The target is an ArsR family transcriptional regulator from Candidatus Kryptonia.

Target sequence: MPKLKVSKVAKALSDETRCKIFELIARSKEISCKEITEKIGLRQPTISHHLKTLQESGLVNVRKEGQFHYFSVNKEVVENFANYLLKFTN

Starting nanobody, numbered sequentially along the chain: QVQLVESGGGLVQAGGSLRLSCGASGTDISGKVMGWYRQASGKQRELVASITSRGNTRYADSVKGRFTISRDNAKNTVYLQMNSLKPEDTAVYYCKAFDTEGGYFLSYWGQGTQVTVSS

The two are predicted to dock like this:
């Protein structure tokens, strides 16, 4: 996998709506774009843009099943980002 | 060339103890976040414990109170003391070193050591 920039992960979480979308995905084992759109209540193009940003940051994975896209959290990226922040505490 | 080498695995009866070691070469672990992960047959690899360069630790709920992660930077080594072992702890245990370099995440993994807990 390509190397991930710390700043790109951080930037993906810099938007309030994108954080809500990420949290929704994290509470689900796997969730479709349709379900995300329904639960967040924004227009689909807006949701799709946020999901692309999250995917490109590495924070979420996408699984294609036919024409459907399912999103889940990338645990390794989340753990790496948490570990990065924790290096500077205590 | 960075290498992490786990040791101390083996067969132990339930209720017993093991101490895992992870020796690092080709890098200094003192600035890194070190962790132990495990993978049971047919399951996904999971975090067991981690320790920051400043000594802040985290544990999986399933091992809290039984396992202790520690580091000895002078020996370039990380340990996992495993007490009160259960059959459910049976897995391959991996050492991970985490850092950043040039603004990118950087992780190194060991080859793993088998721990088998018999009833």

All structures and binding outcomes here are computed predictions, and none has been measured.

## F105L

What happens when the binder's CDR3 takes the edit F105L? Predicted affinity is lower than for the starting design, which is our reference until a mutant improves on it. F105 rests against the target's L4, V6, V9, N80 and F81. Leucine keeps the backbone hydrogen bond to L4 but packs only against V6 and N80, suggesting that this largely hydrophobic patch needs a bigger side chain to fill it.

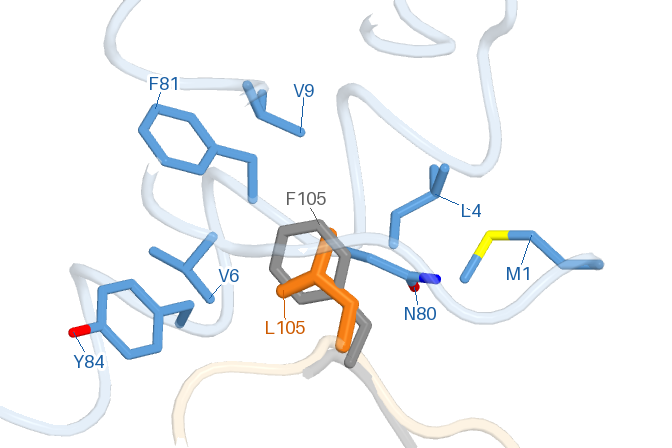
F105L beside target L4, V6, V9, N80 and F81, with the old side chain gray, the new one orange and target residues blue. Throughout, dashed lines are the polar contacts of just the one model drawn; only those that persist from model to model count as bonds in the text.

## Y104R

How does Y104R fare next door? Predicted binding is weaker. Like tyrosine, arginine lies along the target's K3, L4 and K5, and it adds a hydrogen bond to the K3 backbone. It also brings a positive charge close to K5, and that repulsion may outweigh the new bond.

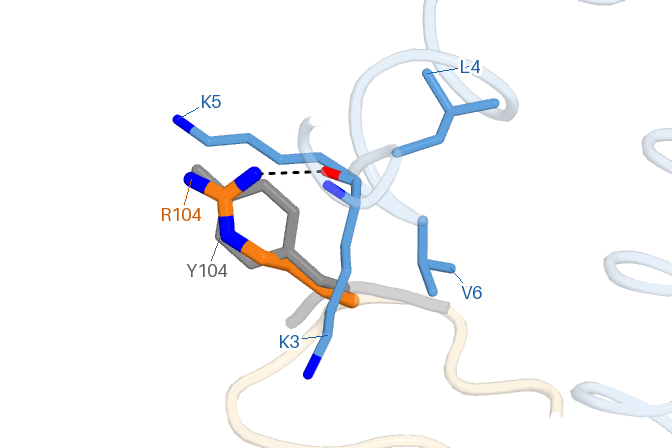
Y104R with target K3, L4, K5 and V6.

## T100K+Y104Q

What about a pair of CDR3 edits, T100K+Y104Q? Predicted affinity is far lower. The mutant gives up the threonine that touches target Y84 and the tyrosine that covers K3 to K5. No reliable bound arrangement emerges, so there are no new contacts to interpret.

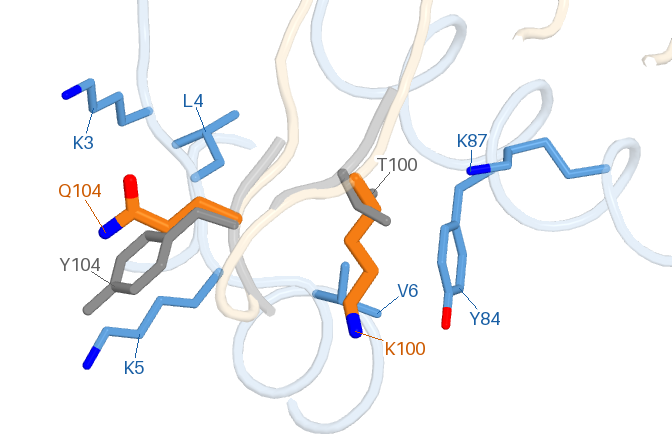
T100K+Y104Q with target K3 to V6, Y84 and K87.

## T100D+Y104Q

Does the opposite charge, in T100D+Y104Q, change the picture? Again predicted binding is much weaker than the reference's, with no trustworthy model of the complex. The shared Y104Q is a suspect, but position 100 may simply dislike either charge.

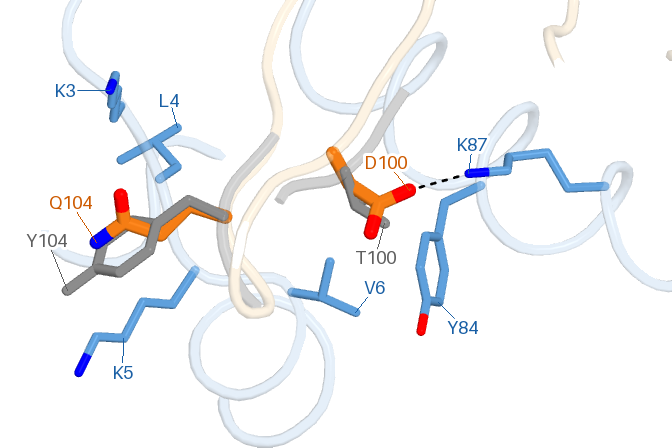
T100D+Y104Q with target K3 to V6, Y84 and K87.

## T52F+F105S

What does T52F+F105S do? Predicted affinity is higher, and this mutant becomes the reference. In CDR2, T52 only grazes target L86, whereas F52 packs against L86, K87 and N90. The binder's nearby R54 and N56 also engage N90. Meanwhile S105 keeps the backbone bond to L4 but loses all of the ring's packing. The new CDR2 contacts plausibly outweigh that loss, though this mutant alone cannot separate the edits.

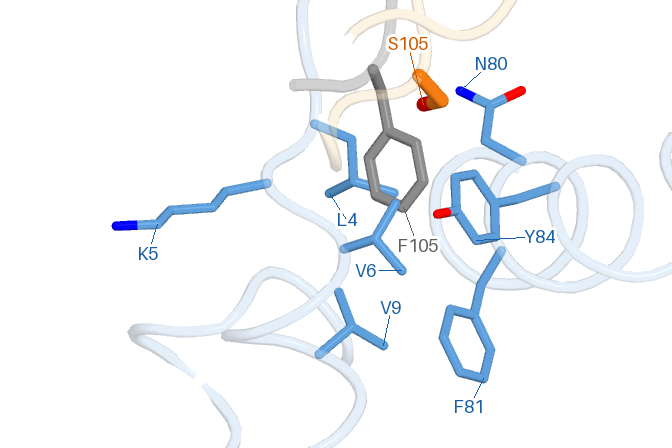
The F105S edit with target L4, V6, V9, N80, F81 and Y84.

## F52M

How does the flexible side chain of F52M compare? Predicted binding weakens. Of the ring's three target partners, methionine keeps only L86, and the binder's N56 lets go of N90, although R54 gains a hydrogen bond there. A broad, rigid ring seems better at spanning the end of this helix.

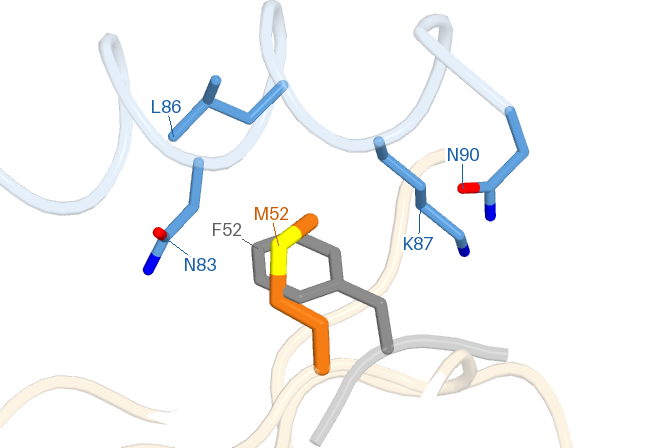
F52M with target N83, L86, K87 and N90.

## F52T+Y104E

Where does F52T+Y104E lead? To much lower predicted affinity. Glutamate might complement the target's K3 and K5, but the model finds no convincing placement for the binder. With serine still at 105, this mutant lacks rings at 52, 104 and 105, perhaps leaving too little to anchor it.

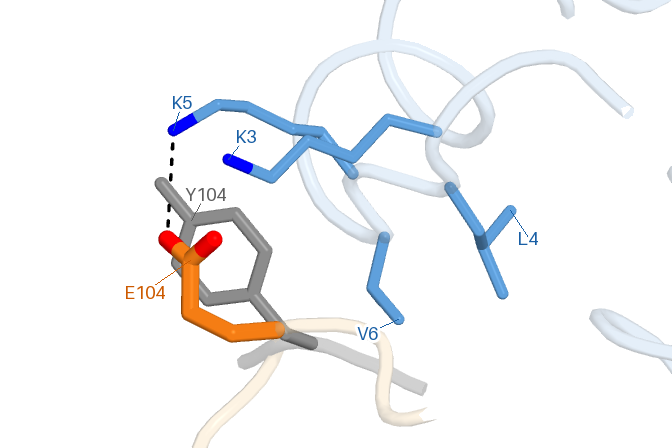
The Y104E edit with target K3, L4, K5 and V6.

## G31P

Does G31P, in CDR1, make a difference? Predicted affinity is about the same, so the reference keeps its glycine. Both residues hydrogen-bond to target K87 through the backbone, and proline's rigidity apparently leaves that undisturbed.

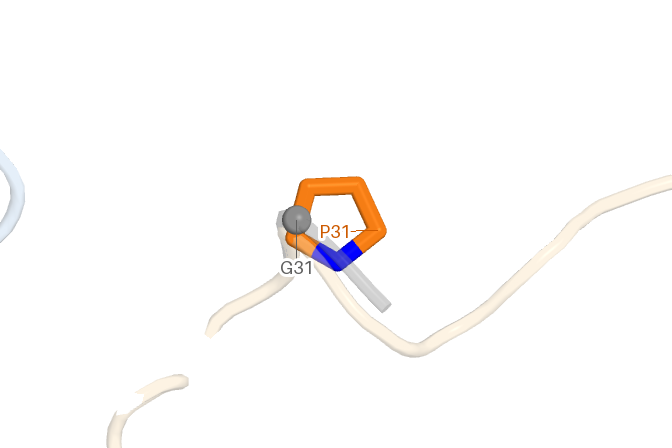
G31P, with no target residue close enough to be drawn.

## T100E+Y104I

What comes of T100E+Y104I? Predicted binding is far weaker. In the reference, T100 nestles against target Y84, K87 and F88, while Y104 covers K3 to K5. The mutant's position on the target is too uncertain to show what replaces those contacts, and neither edit can be blamed alone.

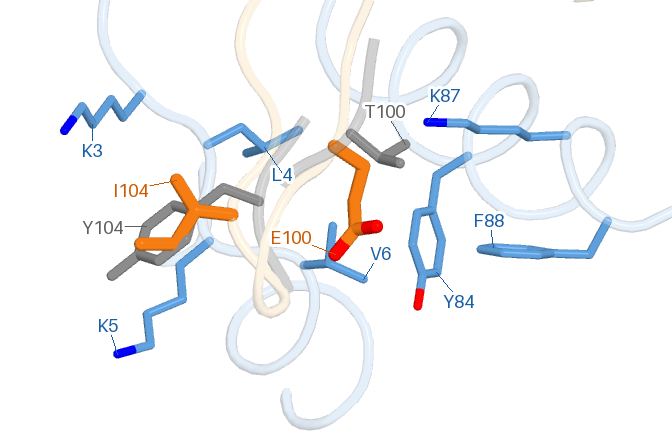
T100E+Y104I with target K3 to V6, Y84, K87 and F88.

## S105F

What if S105F puts the original residue back? Predicted affinity rises, making this the new reference. Serine offers only the backbone bond to target L4, while phenylalanine also packs against L4, V6, V9, N80, F81 and Y84. Burying this patch probably explains the gain. The binder's R54 also picks up a backbone hydrogen bond with N90. Only T52F now distinguishes the design from the start, so that edit helps by itself.

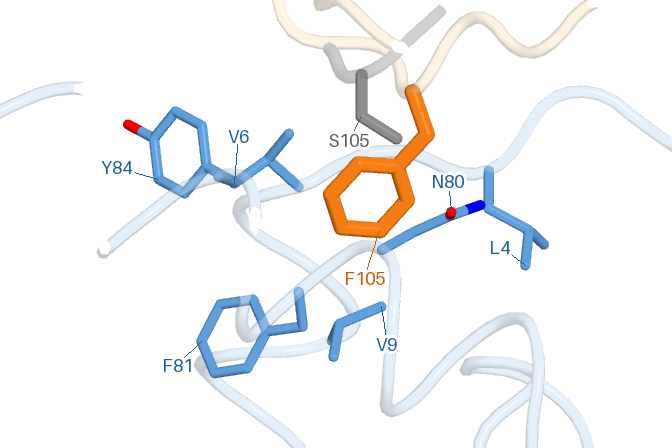
S105F with target L4, V6, V9, N80, F81 and Y84.

## D99Y

What is the effect of D99Y in CDR3? Predicted affinity falls sharply. D99 forms a salt bridge with target K87, whereas tyrosine makes no lasting contact. The binder's T100 picks up a hydrogen bond to K87, but that seems a poor substitute for a charge pair.

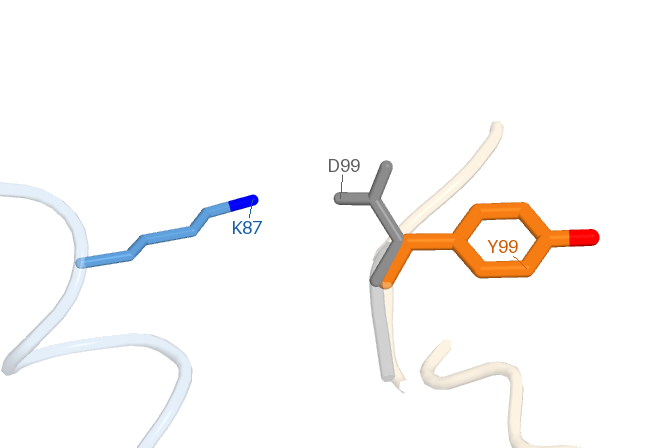
D99Y with target K87.

## G31D+R54V

How does G31D+R54V turn out? Predicted binding is much weaker. D31 makes a backbone hydrogen bond to target K87, which glycine only brushes in this reference. V54 loses arginine's packing and backbone bond with N90, and the binder's F52 and N56 stop packing there too. A loosened hold on N90 is a plausible cause, though neither edit is tested alone.

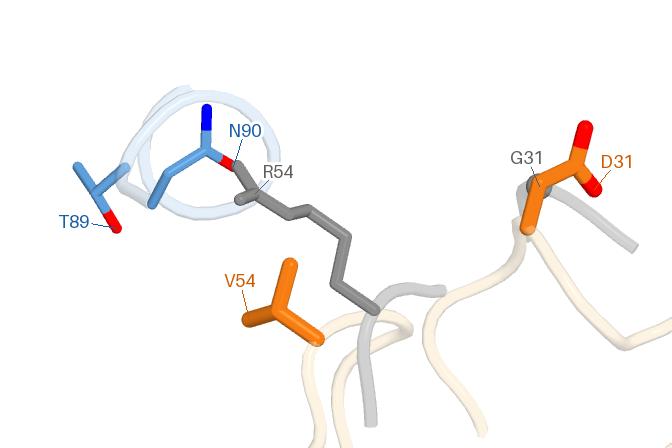
G31D+R54V with target T89 and N90.

## G31W+K96Y

What do two aromatics, G31W+K96Y, bring? Lower predicted affinity. Tryptophan hardly reaches target K87, much like glycine, and Y96 in CDR3 hydrogen-bonds to N80 just as lysine does. The contacts do not explain the decline.

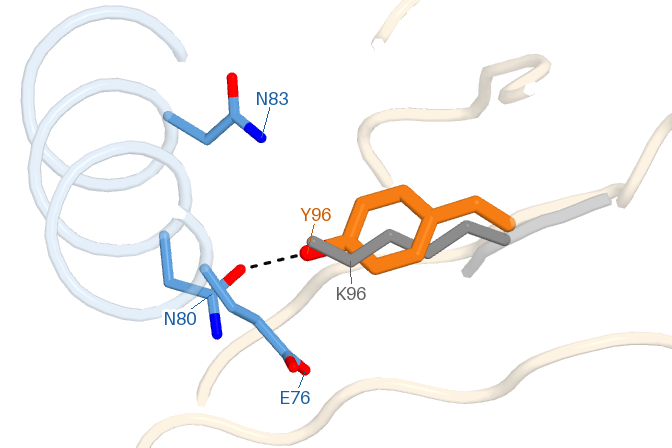
The K96Y edit with target E76, N80 and N83.

## N56T+L106E

Does N56T+L106E shift the balance? Predicted binding is essentially unchanged, and neither edit is kept. Threonine preserves asparagine's hydrogen bond and packing with target N90. E106 forms a salt bridge with K3, where leucine has no stable contact, but the binder's S107 loses its hydrogen bond to N80. Gain and loss may cancel.

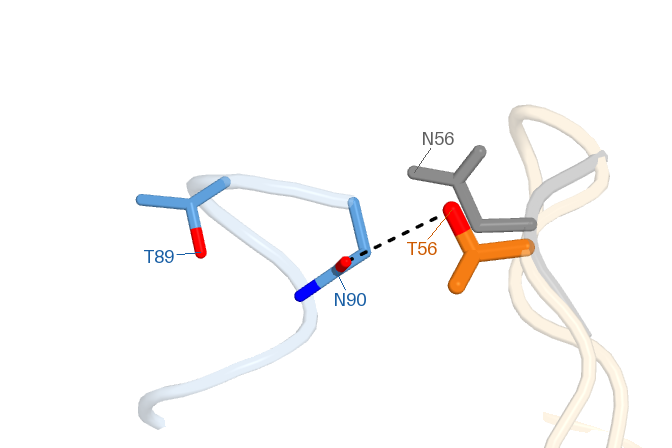
The N56T edit with target T89 and N90.

## F52Y+F98V

What follows from F52Y+F98V? Predicted affinity is far lower. The binder shifts, leaving Y52 against target E79 instead of L86, K87 and N90, and pulling R54 and N56 off N90. In CDR3, F98 spans the target's N80, N83 and Y84, but valine reaches only N80. Either the added hydroxyl or the missing ring could drive the move.

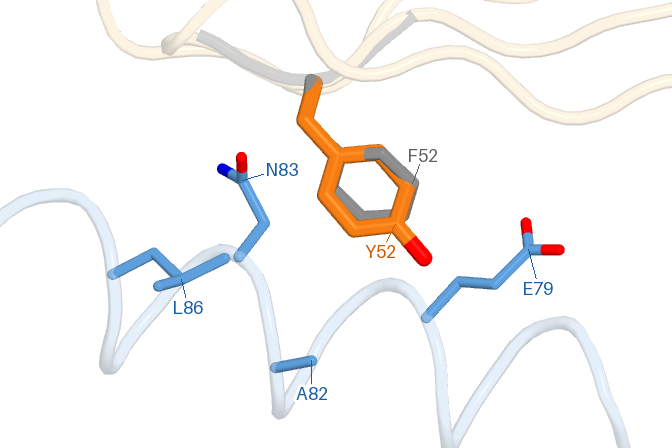
The F52Y edit near target E79, A82, N83 and L86, with the old binder laid onto the new pose.

## D99S+T100I

And the neighboring edits D99S+T100I? Predicted binding drops steeply. Isoleucine keeps threonine's contact with target Y84 and adds V6, but serine loses the K87 salt bridge, and several CDR2 contacts with N90 disappear. Together with D99Y, this points to the missing negative charge, although T100I may contribute.

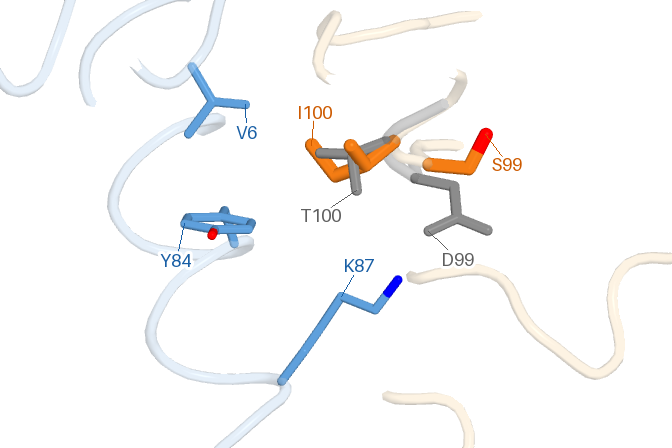
D99S+T100I with target V6, Y84 and K87.

## F52T+Y104E with F105

How does F52T+Y104E behave now that the reference has F105? Predicted affinity is again much lower. This time contacts can be read: E104 forms a salt bridge with target K5 but loses tyrosine's packing on L4, and T52 makes no consistent contact in place of the ring's three. The charge pair does not appear to make up for the lost packing.

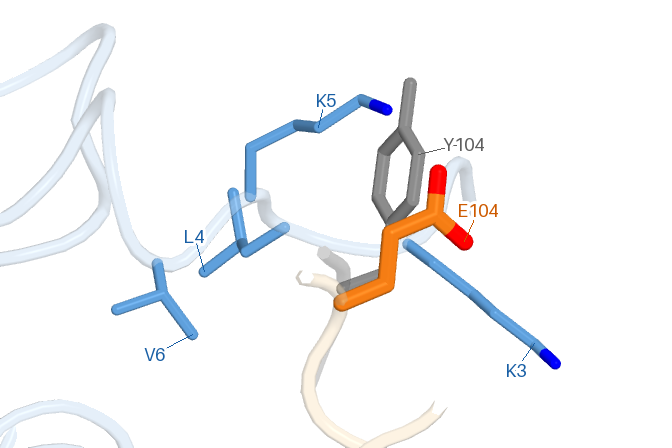
The Y104E edit with target K3, L4, K5 and V6.

## S53V

Does S53V matter in CDR2? Predicted binding stays about level, and the edit is not kept. Serine skims target N90, and valine skims K87 and N90, so this position probably lies too near the rim to count for much.

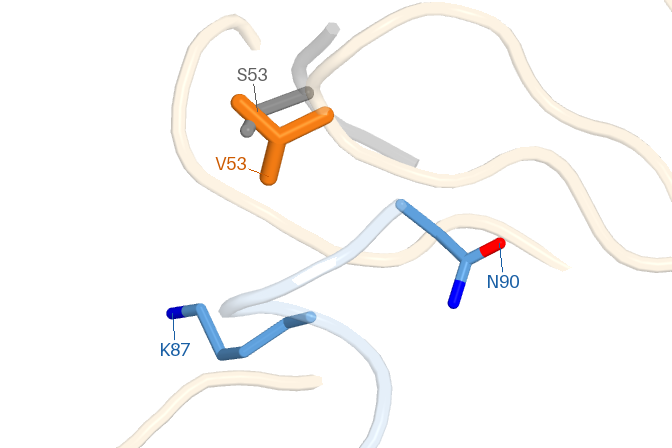
S53V with target K87 and N90.

## What this target wants

The best design is the reference reached with S105F. It differs from the start only by T52F, yet its predicted binding is far stronger and its interface is confidently modelled.

Final sequence: QVQLVESGGGLVQAGGSLRLSCGASGTDISGKVMGWYRQASGKQRELVASIFSRGNTRYADSVKGRFTISRDNAKNTVYLQMNSLKPEDTAVYYCKAFDTEGGYFLSYWGQGTQVTVSS

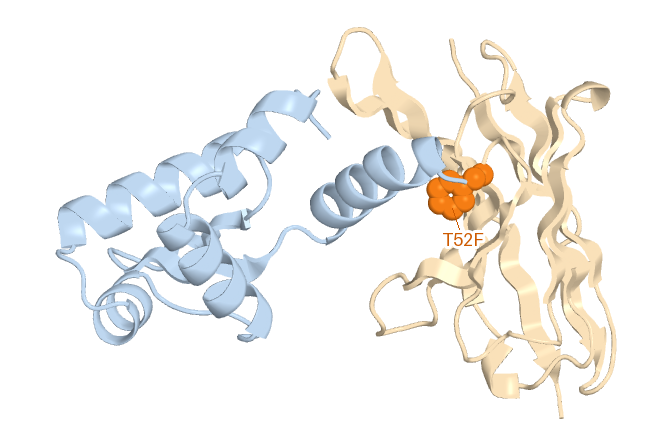
The final complex, with the target pale blue, the binder pale orange and the changed side chain, F52, as orange spheres.

The predictions favor phenylalanine at two binder positions: 52, across the target's L86, K87 and N90, and 105, in the patch between its N-terminal stretch and N80, F81 and Y84. Methionine at 52 and leucine or serine at 105 cover less and give weaker predicted binding.

They also favor a negative charge at binder position 99, facing target K87, and tyrosine at 104, along K3 to K5, where arginine is best avoided. The binder's F98 and T100 against Y84, R54 against N90 and K96 beside N80 look worth keeping, though each changes only alongside another edit.

Proline at binder position 31, valine at 53 and the pair N56T+L106E are tolerated without predicted benefit. Above all, the predictions argue against giving up aromatic packing or the K87 salt bridge for new contacts elsewhere.